The surface this nanobody covers is mostly helix: a strip of small and nonpolar side chains bordered by charges, with a proline-containing loop alongside. It belongs to the target, a DUF86 domain-containing protein from Bacillaceae.

Target sequence: MRQFHFIDKIINAADSIETYIQGLSIEEFKKSRLIIDAVIWNLELIGETAKNIPIKEKEDNPHIPWEKIIGFRYTLINEYDNLDLSEIWEIATVDTITLRAKCAEIKSK

Starting nanobody: QVQLQESGGGLVQPGGSLRLSCAASGSISRIAEMGWYRQPPGKQREWVATINIRGSTRYADSVKGRFAISRDNAKNTVYLQMNDLKPEDTAVYYCNAVVRREVSWGQGTQVTVSS

This is the structural model for those sequences.
């Protein structure tokens, strides 16, 4: 198994989110339950995967906000019916892209 | 391609202040995050601070309360206000920027804190 198993999972989930929302406006996103659910599923997968990353690897990469990423997963699970879709959109379009870039940089070392 | 240029480094006495700037050029895409890193003499590059496009900031523990990161989205510029500087803050300071799926790095600016 490659040493980047968890990092690859995060990258793949981030890439899925990008594929699902590509070309959409925020208004179009908010109207598609199918796309919303797919995005949220991948955000939950990112948080779960981050939770399982060994503590040493997280300590070696303090520029990644691991606790925030893991904590957001619990928000998604506990408040699914009351999620702020504008916040989800910002996370999908800004935070996931940032995380994907940082994860790719880890692999290039 | 985003090109980054740091400025504002120099020699300062302990307890002094400096303000670093890093201007991004060549990109028409949103810059999702900008950050500052430093490489002390003989050590590996270490994270200092980041700020995202929404203005949310994070800092390394060693600089909390002394350093403040800010950005001007209209100028695609990030700043690092460094106060109460200590000899251990001596390093080459690098900025970076996340655009789309890529991280770009500047060339660095030297900060030296010495009596």
């Amino acid at each position: 198994m490659r040493q980047f198993h968890f990092i690859d999972k995060i990258i793949n989930a981030a890439d899925s989110i990008e594929t699902y929302i590509q070309g959409l406006s925020i208004e179009e996103f908010k109207k598609s339950r199918l796309i919303i659910d797919a995005v949220i599923w991948n955000l939950e997968l990112i948080g779960e995967t981050a939770k399982n990353i060994p503590i040493k690897e997280k300590e070696d990469n303090p520029h990644i906000p691991w606790e925030k990423i893991i904590g957001f997963r619990y928000t998604l699970i506990n408040e699914y019916d009351n999620l702020d879709l504008s916040e989800i959109w910002e996370i999908a379009t800004v935070d996931t892209i940032t995380l994907r870039a940082k994860c790719a940089e880890i692999k290039s070392k | 391609q985003v090109q980054l240029q740091e400025s504002g480094g120099g020699l300062v006495q302990p307890g002094g202040s400096l303000r670093l700037s890093c201007a991004a050029s060549g990109s028409i895409s949103r810059i999702a995050e900008m950050g500052w890193y430093r490489q002390p003499p003989g050590k590996q590059r270490e994270w200092v601070a980041t700020i995202n496009i929404r203005g949310s900031t994070r800092y390394a523990d060693s600089v909390k309360g002394r350093f403040a990161i800010s950005r001007d989205n209209a100028k695609n510029t990030v700043y690092l206000q460094m106060n109460d500087l200590k000899p251990e803050d001596t390093a080459v300071y690098y900025c970076n920027a996340v655009v789309r799926r890529e991280v770009s790095w500047g060339q660095g600016t030297q900060v030296t804190v010495s009596s």

Residues are numbered sequentially along each chain, not by an antibody scheme. All structures and binding effects here are computed predictions, not laboratory measurements.

What consequence does p.Val103His have for binding? Val103, in the binder's CDR3 loop, rests against target Ala101 and Glu105. Predicted binding becomes far weaker, and the starting design stays. No reliable bound arrangement emerges, perhaps because a polar ring fits poorly where a branched hydrocarbon sat.

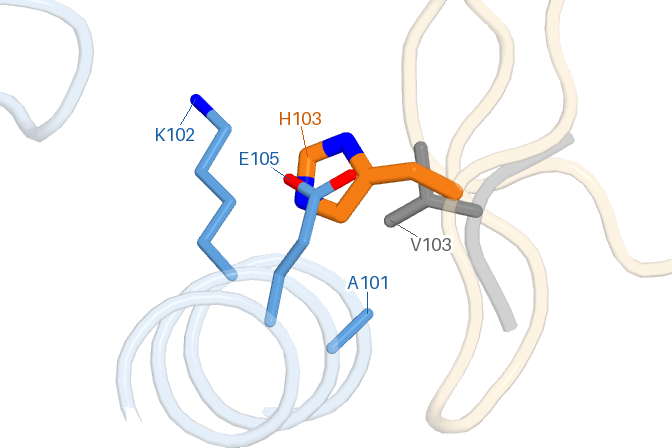
Here p.Val103His is overlaid on the earlier pose, with the old side chain gray, the new one orange, and target Ala101, Lys102 and Glu105 blue. These views use one predicted model apiece and draw its polar contacts as dashes; the description keeps to bonds found in a majority of the models.

What happens to affinity with p.Arg54His/p.Val98Pro/p.Arg100Ser/p.Arg101Leu? Binder Arg54, in CDR2, forms salt bridges with target Glu90 and Asp95. In CDR3, Val98 contacts target Thr98, Arg100 grazes target Ile97, and Arg101 pairs with target Asp15 and Glu18. Predicted affinity falls sharply, and the set is dropped. The binder finds no convincing position. Lost charge pairs or a proline-distorted loop could each be responsible.

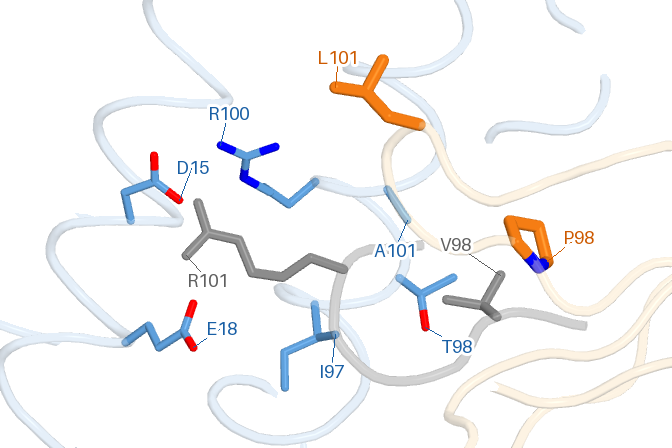
The p.Val98Pro/p.Arg101Leu mutations are overlaid on the earlier pose near target Asp15, Glu18 and Thr98.

Is p.Ala32Asp worth synthesizing for tighter binding? Ala32, in CDR1, only brushes target Val94 and Thr98. Probably not: predicted binding looks unchanged, so alanine stays. Aspartate skims those residues and target Ile97, while binder Arg30 gains a hydrogen bond to the backbone of target Thr93, with no evident net benefit.

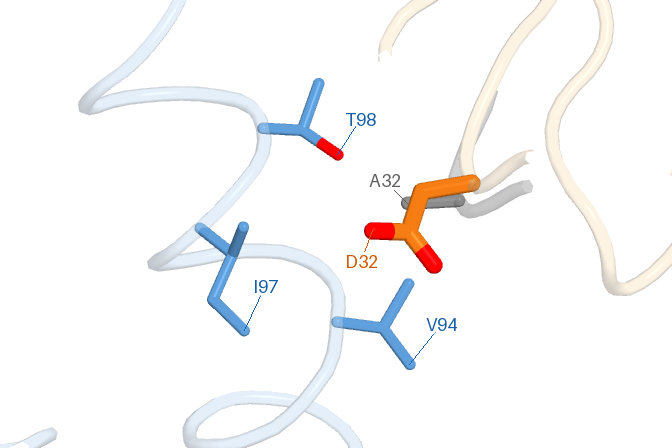
The p.Ala32Asp site appears beside target Val94, Ile97 and Thr98.

How does p.Ile53Phe/p.Arg54Tyr/p.Ser56Gly/p.Arg101Tyr affect binding? Binder Ile53 lies against target Val94, Ser56 just reaches target Lys68, and both arginines pair with target acids. Modelled binding becomes weaker, and the set is not kept. Phe53 still meets target Val94, and Tyr54 leans on target Glu90 and Val94. Tyr101 hydrogen-bonds to target Glu18 and contacts target Ile97 and Arg100, while binder Trp105 loses its packing against target Glu105. The missing salt bridges may matter, but this trial cannot single out a mutation.

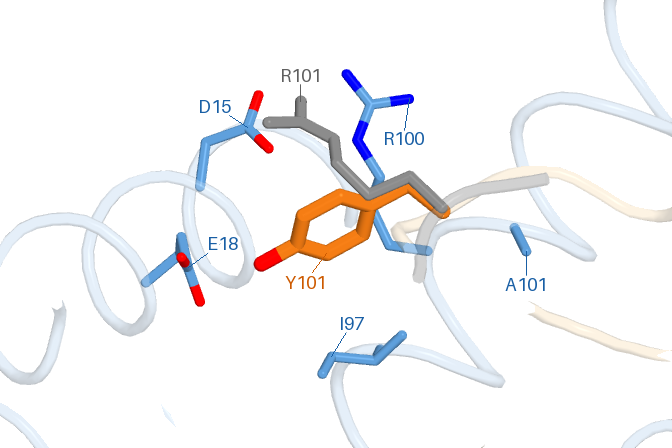
The p.Arg101Tyr mutation is shown with target Asp15, Glu18, Ile97 and Arg100.

What happens to affinity when p.Glu33Arg is introduced? Glu33, in CDR1, sits against target Thr98 and forms a salt bridge with target Lys102. Computed affinity drops steeply, so glutamate stays. There is no dependable docked structure, plausibly because a positive side chain now faces a positive lysine.

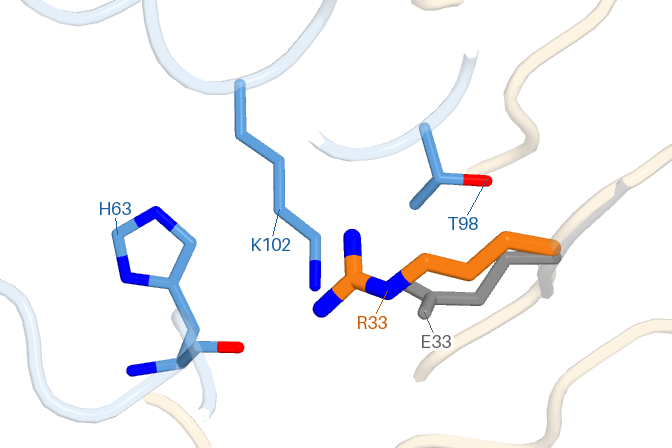
The p.Glu33Arg mutation is placed on the earlier pose beside target His63, Thr98 and Lys102.

Would p.Arg30Tyr/p.Glu33Gln/p.Ile53Arg/p.Arg58Met be worth making? Binder Arg30 grazes target Glu90 and Val94, Glu33 pairs with target Lys102, and Ile53 meets target Val94. Arg58, in CDR2, grips the target's loop, hydrogen-bonding to the backbone of Pro62 and His63 and resting on Pro65. No, it is predicted to bind far worse and is set aside. The complex is left uncertain. Glutamine cannot form the salt bridge and methionine cannot donate those hydrogen bonds, so both are suspects.

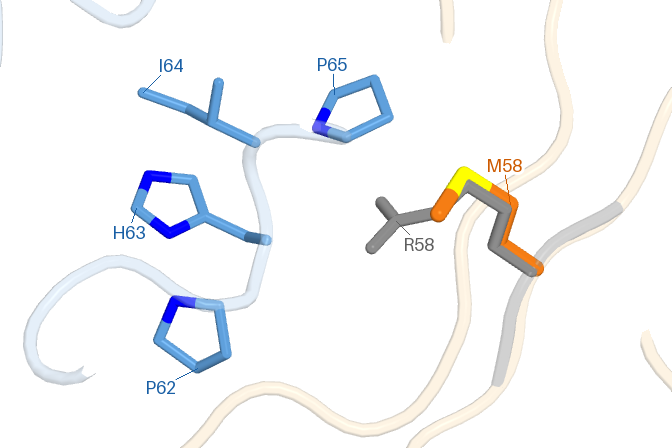
The p.Arg58Met mutation is overlaid on the earlier pose along target Pro62, His63, Ile64 and Pro65.

What does p.Arg30Phe do to binding? This CDR1 arginine makes only glancing contact with target Glu90 and Val94. Predicted binding is essentially unchanged, and arginine stays. Phenylalanine merely brushes target Thr93 and Val94, suggesting a peripheral position. Binder Arg54 also loses its salt bridge to target Glu90 at no apparent cost.

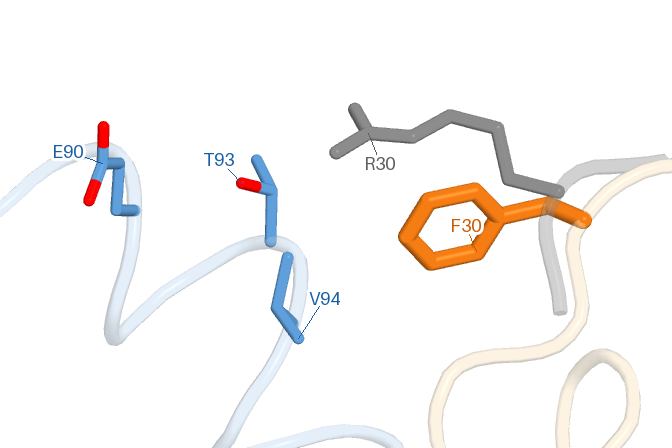
The p.Arg30Phe site is shown near target Glu90, Thr93 and Val94.

How does affinity respond to p.Glu33Trp? Again the mutation replaces the glutamate touching target Thr98 and Lys102. Predicted affinity plunges, and the variant is discarded. No credible binding mode appears. Tryptophan is neutral, so repulsion cannot explain both single mutations here. The lost salt bridge or the added bulk could.

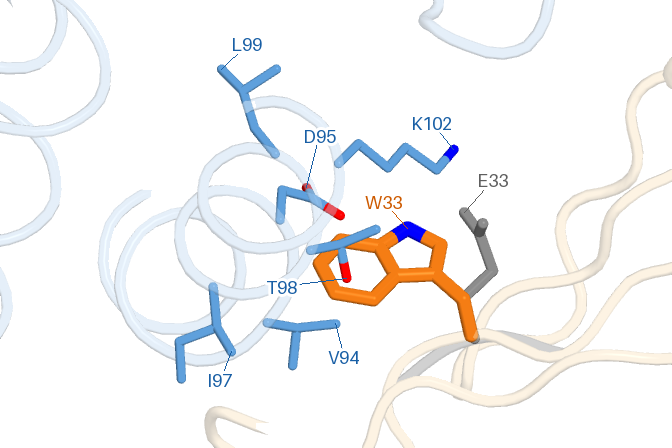
The p.Glu33Trp mutation is laid onto the earlier pose near target Asp95, Thr98 and Lys102.

Is p.Ile53Leu worth synthesizing? Ile53, in CDR2, rests on target Val94. Probably not, since computed binding is about the same, and isoleucine stays. Leucine keeps the contact, which seems indifferent to where the side chain branches.

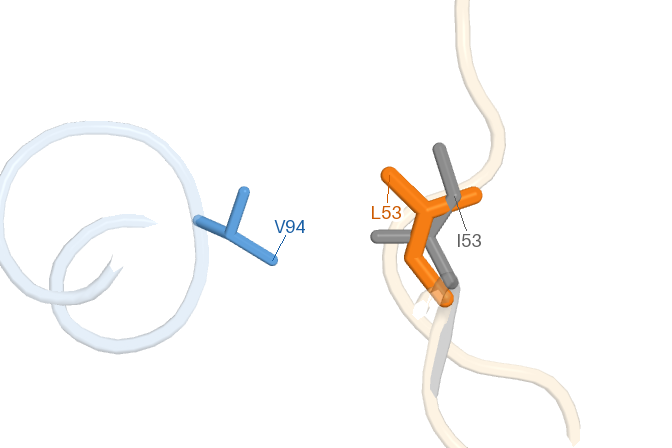
The p.Ile53Leu mutation appears next to target Val94.

What consequence does p.Arg30Asn/p.Arg54Val/p.Ser56Thr/p.Glu102Arg have? Binder Arg54 pairs with target Glu90 and Asp95. The others make faint contacts: Arg30 with target Glu90 and Val94, Ser56 with target Lys68, and Glu102 with target Ala101. Predicted binding becomes far weaker, leaving the starting design in place. No trustworthy contacts are available to explain it, though valine's short reach or the charge reversal might contribute.

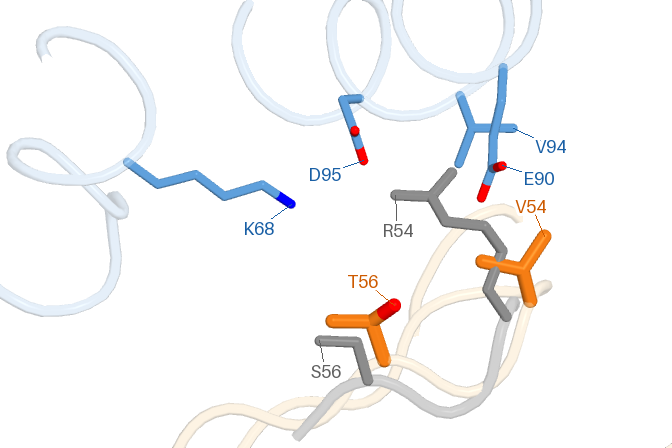
The p.Arg54Val/p.Ser56Thr mutations are shown with target Lys68, Glu90, Val94 and Asp95.

What happens to affinity with p.Arg54Tyr alone? It removes the salt bridges to target Glu90 and Asp95. Predicted affinity rises, and this becomes the best design so far. Tyrosine lies against target Glu90 and Val94, and covering that surface may be worth more than charge pairs that must compete with water. The earlier setback involving Tyr54 therefore probably stems from its companion mutations or their combination.

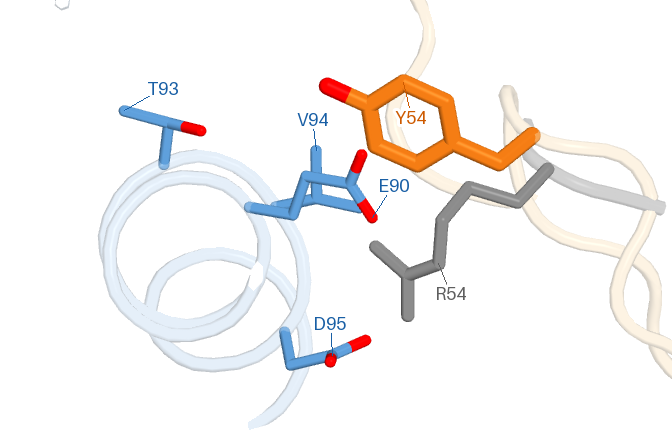
The p.Arg54Tyr mutation appears among target Glu90, Thr93, Val94 and Asp95.

Is p.Glu33Trp/p.Tyr54Val/p.Arg100Phe/p.Arg101Asn worth making from this new design? Binder Glu33 pairs with target Lys102, Tyr54 covers target Glu90 and Val94, Arg100 skims target Ile97, and Arg101 pairs with target Asp15 and Glu18. No, it is expected to bind far worse and is dropped. Its placement on the target is unresolved. Trp33 was damaging alone and may be explanation enough, so we learn little about the others.

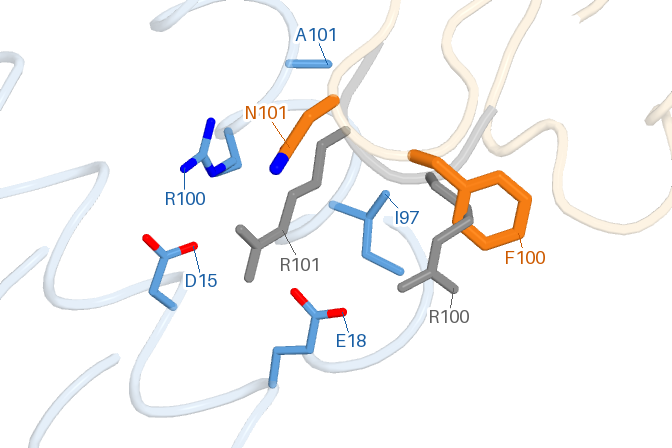
The p.Arg100Phe/p.Arg101Asn mutations are overlaid on the earlier pose near target Asp15, Glu18, Ile97 and Arg100.

How does p.Ala32Leu change binding? The small CDR1 alanine scarcely reaches target Val94 and Thr98. Modelled binding becomes stronger, and Leu32 joins Tyr54 in the best design so far. Leucine settles against target Ile97. Since aspartate brought no gain here, the benefit likely comes from extending a hydrophobic side chain to a hydrophobic partner.

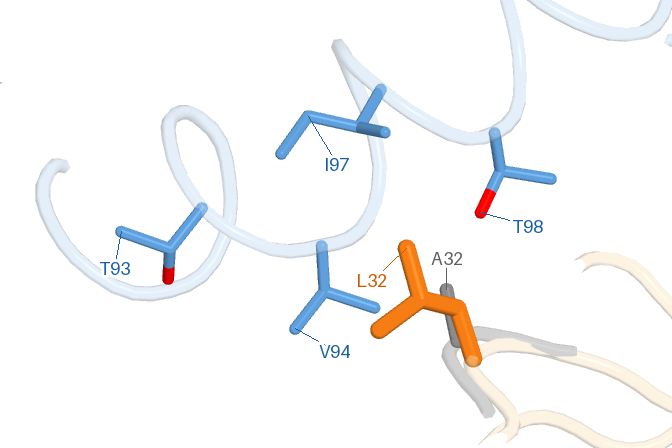
The p.Ala32Leu site is shown with target Thr93, Val94, Ile97 and Thr98.

Where does affinity go with p.Gly55Leu/p.Ser56Asp/p.Arg100Gly/p.Val103Ile? Binder Gly55 and Ser56 have no consistent target contact in this design, Arg100 grazes target Ile97, and Val103 meets target Ala101 and Glu105. Predicted affinity rises, and all four mutations carry forward. Ile103 keeps valine's contacts and adds target Lys102. Leu55 and Asp56 find no steady partner, Gly100 still grazes target Ile97, and binder Trp105 loses its packing against target Glu105. Isoleucine's extra carbon is a plausible contributor, but no variant isolates it.

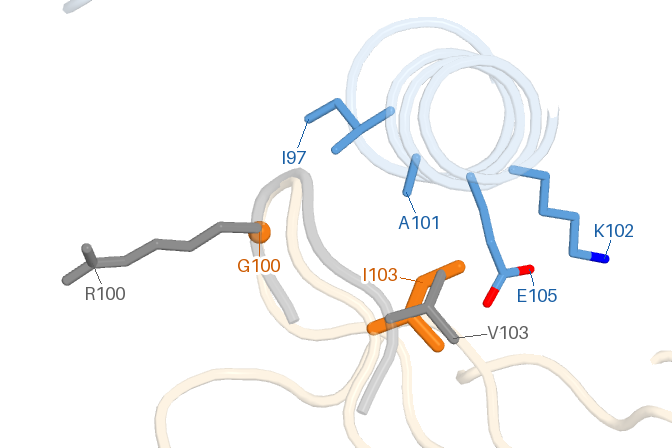
The p.Arg100Gly/p.Val103Ile mutations appear beside target Ile97, Ala101, Lys102 and Glu105.

Does p.Tyr54Met merit synthesis? The binder's tyrosine covers target Glu90 and Val94. Probably not: predicted binding looks unchanged, so tyrosine stays. Methionine retains only the Glu90 contact yet does about as well, suggesting that a sizeable uncharged side chain matters more than a ring.

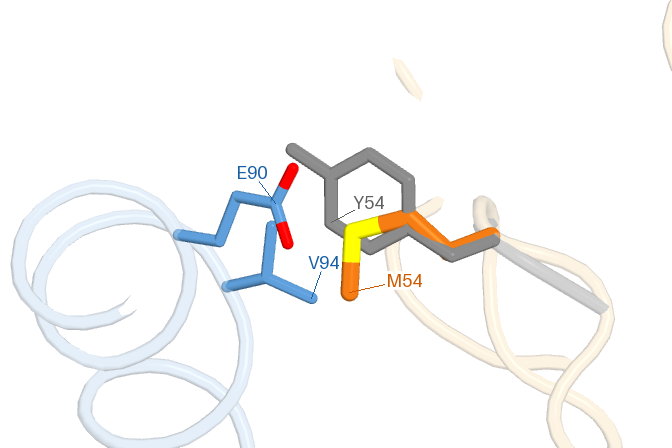
The p.Tyr54Met mutation is shown against target Glu90 and Val94.

What does p.Ile53Leu do to binding in the best design so far? Binder Ile53 still touches target Val94. Computed binding stays about level, and isoleucine is retained. Leucine preserves the contact, and binder Asn52 gains a hydrogen bond to target Asp95 without a clear payoff. The two isomers again seem interchangeable.

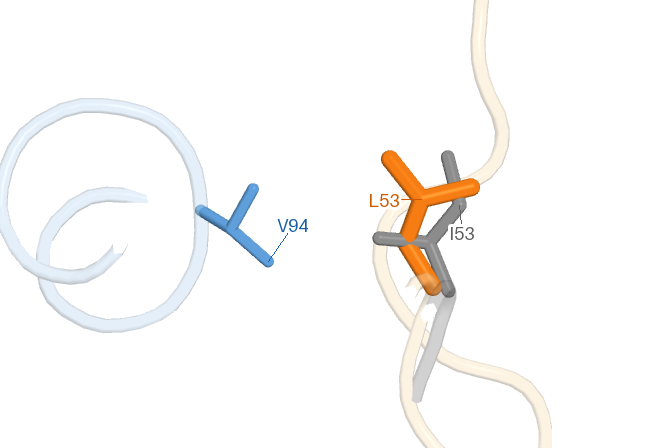
The p.Ile53Leu site is drawn with target Val94.

The best design overall carries p.Ala32Leu/p.Arg54Tyr/p.Gly55Leu/p.Ser56Asp/p.Arg100Gly/p.Val103Ile. It is predicted to bind far better than the start, with a confidently modelled interface.

Final sequence: QVQLQESGGGLVQPGGSLRLSCAASGSISRILEMGWYRQPPGKQREWVATINIYLDTRYADSVKGRFAISRDNAKNTVYLQMNDLKPEDTAVYYCNAVVGREISWGQGTQVTVSS

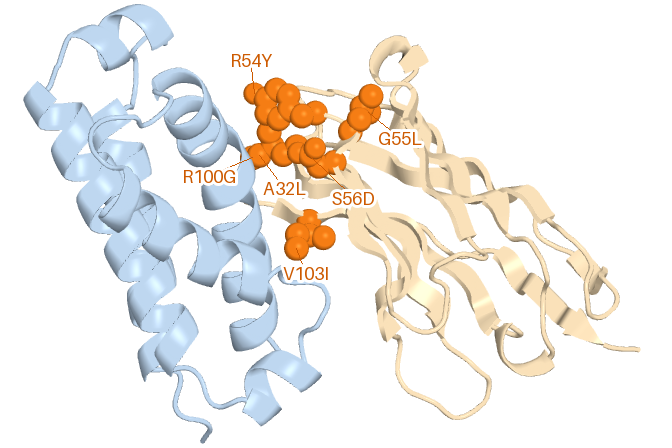
The whole final complex shows the target in pale blue, the binder in pale orange, and side chains that differ from the start as orange spheres.

Against this target, the predictions favor uncharged bulk around its Val94 and Ile97: leucine at binder position 32, isoleucine or leucine at 53, and tyrosine or methionine at 54, beside target Glu90. Farther along the helix, binder Val98 rests on target Thr98, and binder position 103 suits valine or isoleucine.

Around that core, the favored designs keep binder Glu33 paired with target Lys102, and Arg101 with target Asp15 and Glu18. Binder Arg58 and the framework residues Tyr37 and Trp47 hold the target's loop, while Trp105 hydrogen-bonds to target Glu105. Of these binder residues, only Glu33 was tested alone.

The predictions argue most clearly against arginine or tryptophan at binder position 33 and histidine at 103. More tentatively, because these mutations came only in groups, they discourage valine or histidine at 54 and replacing Arg58 or Arg101.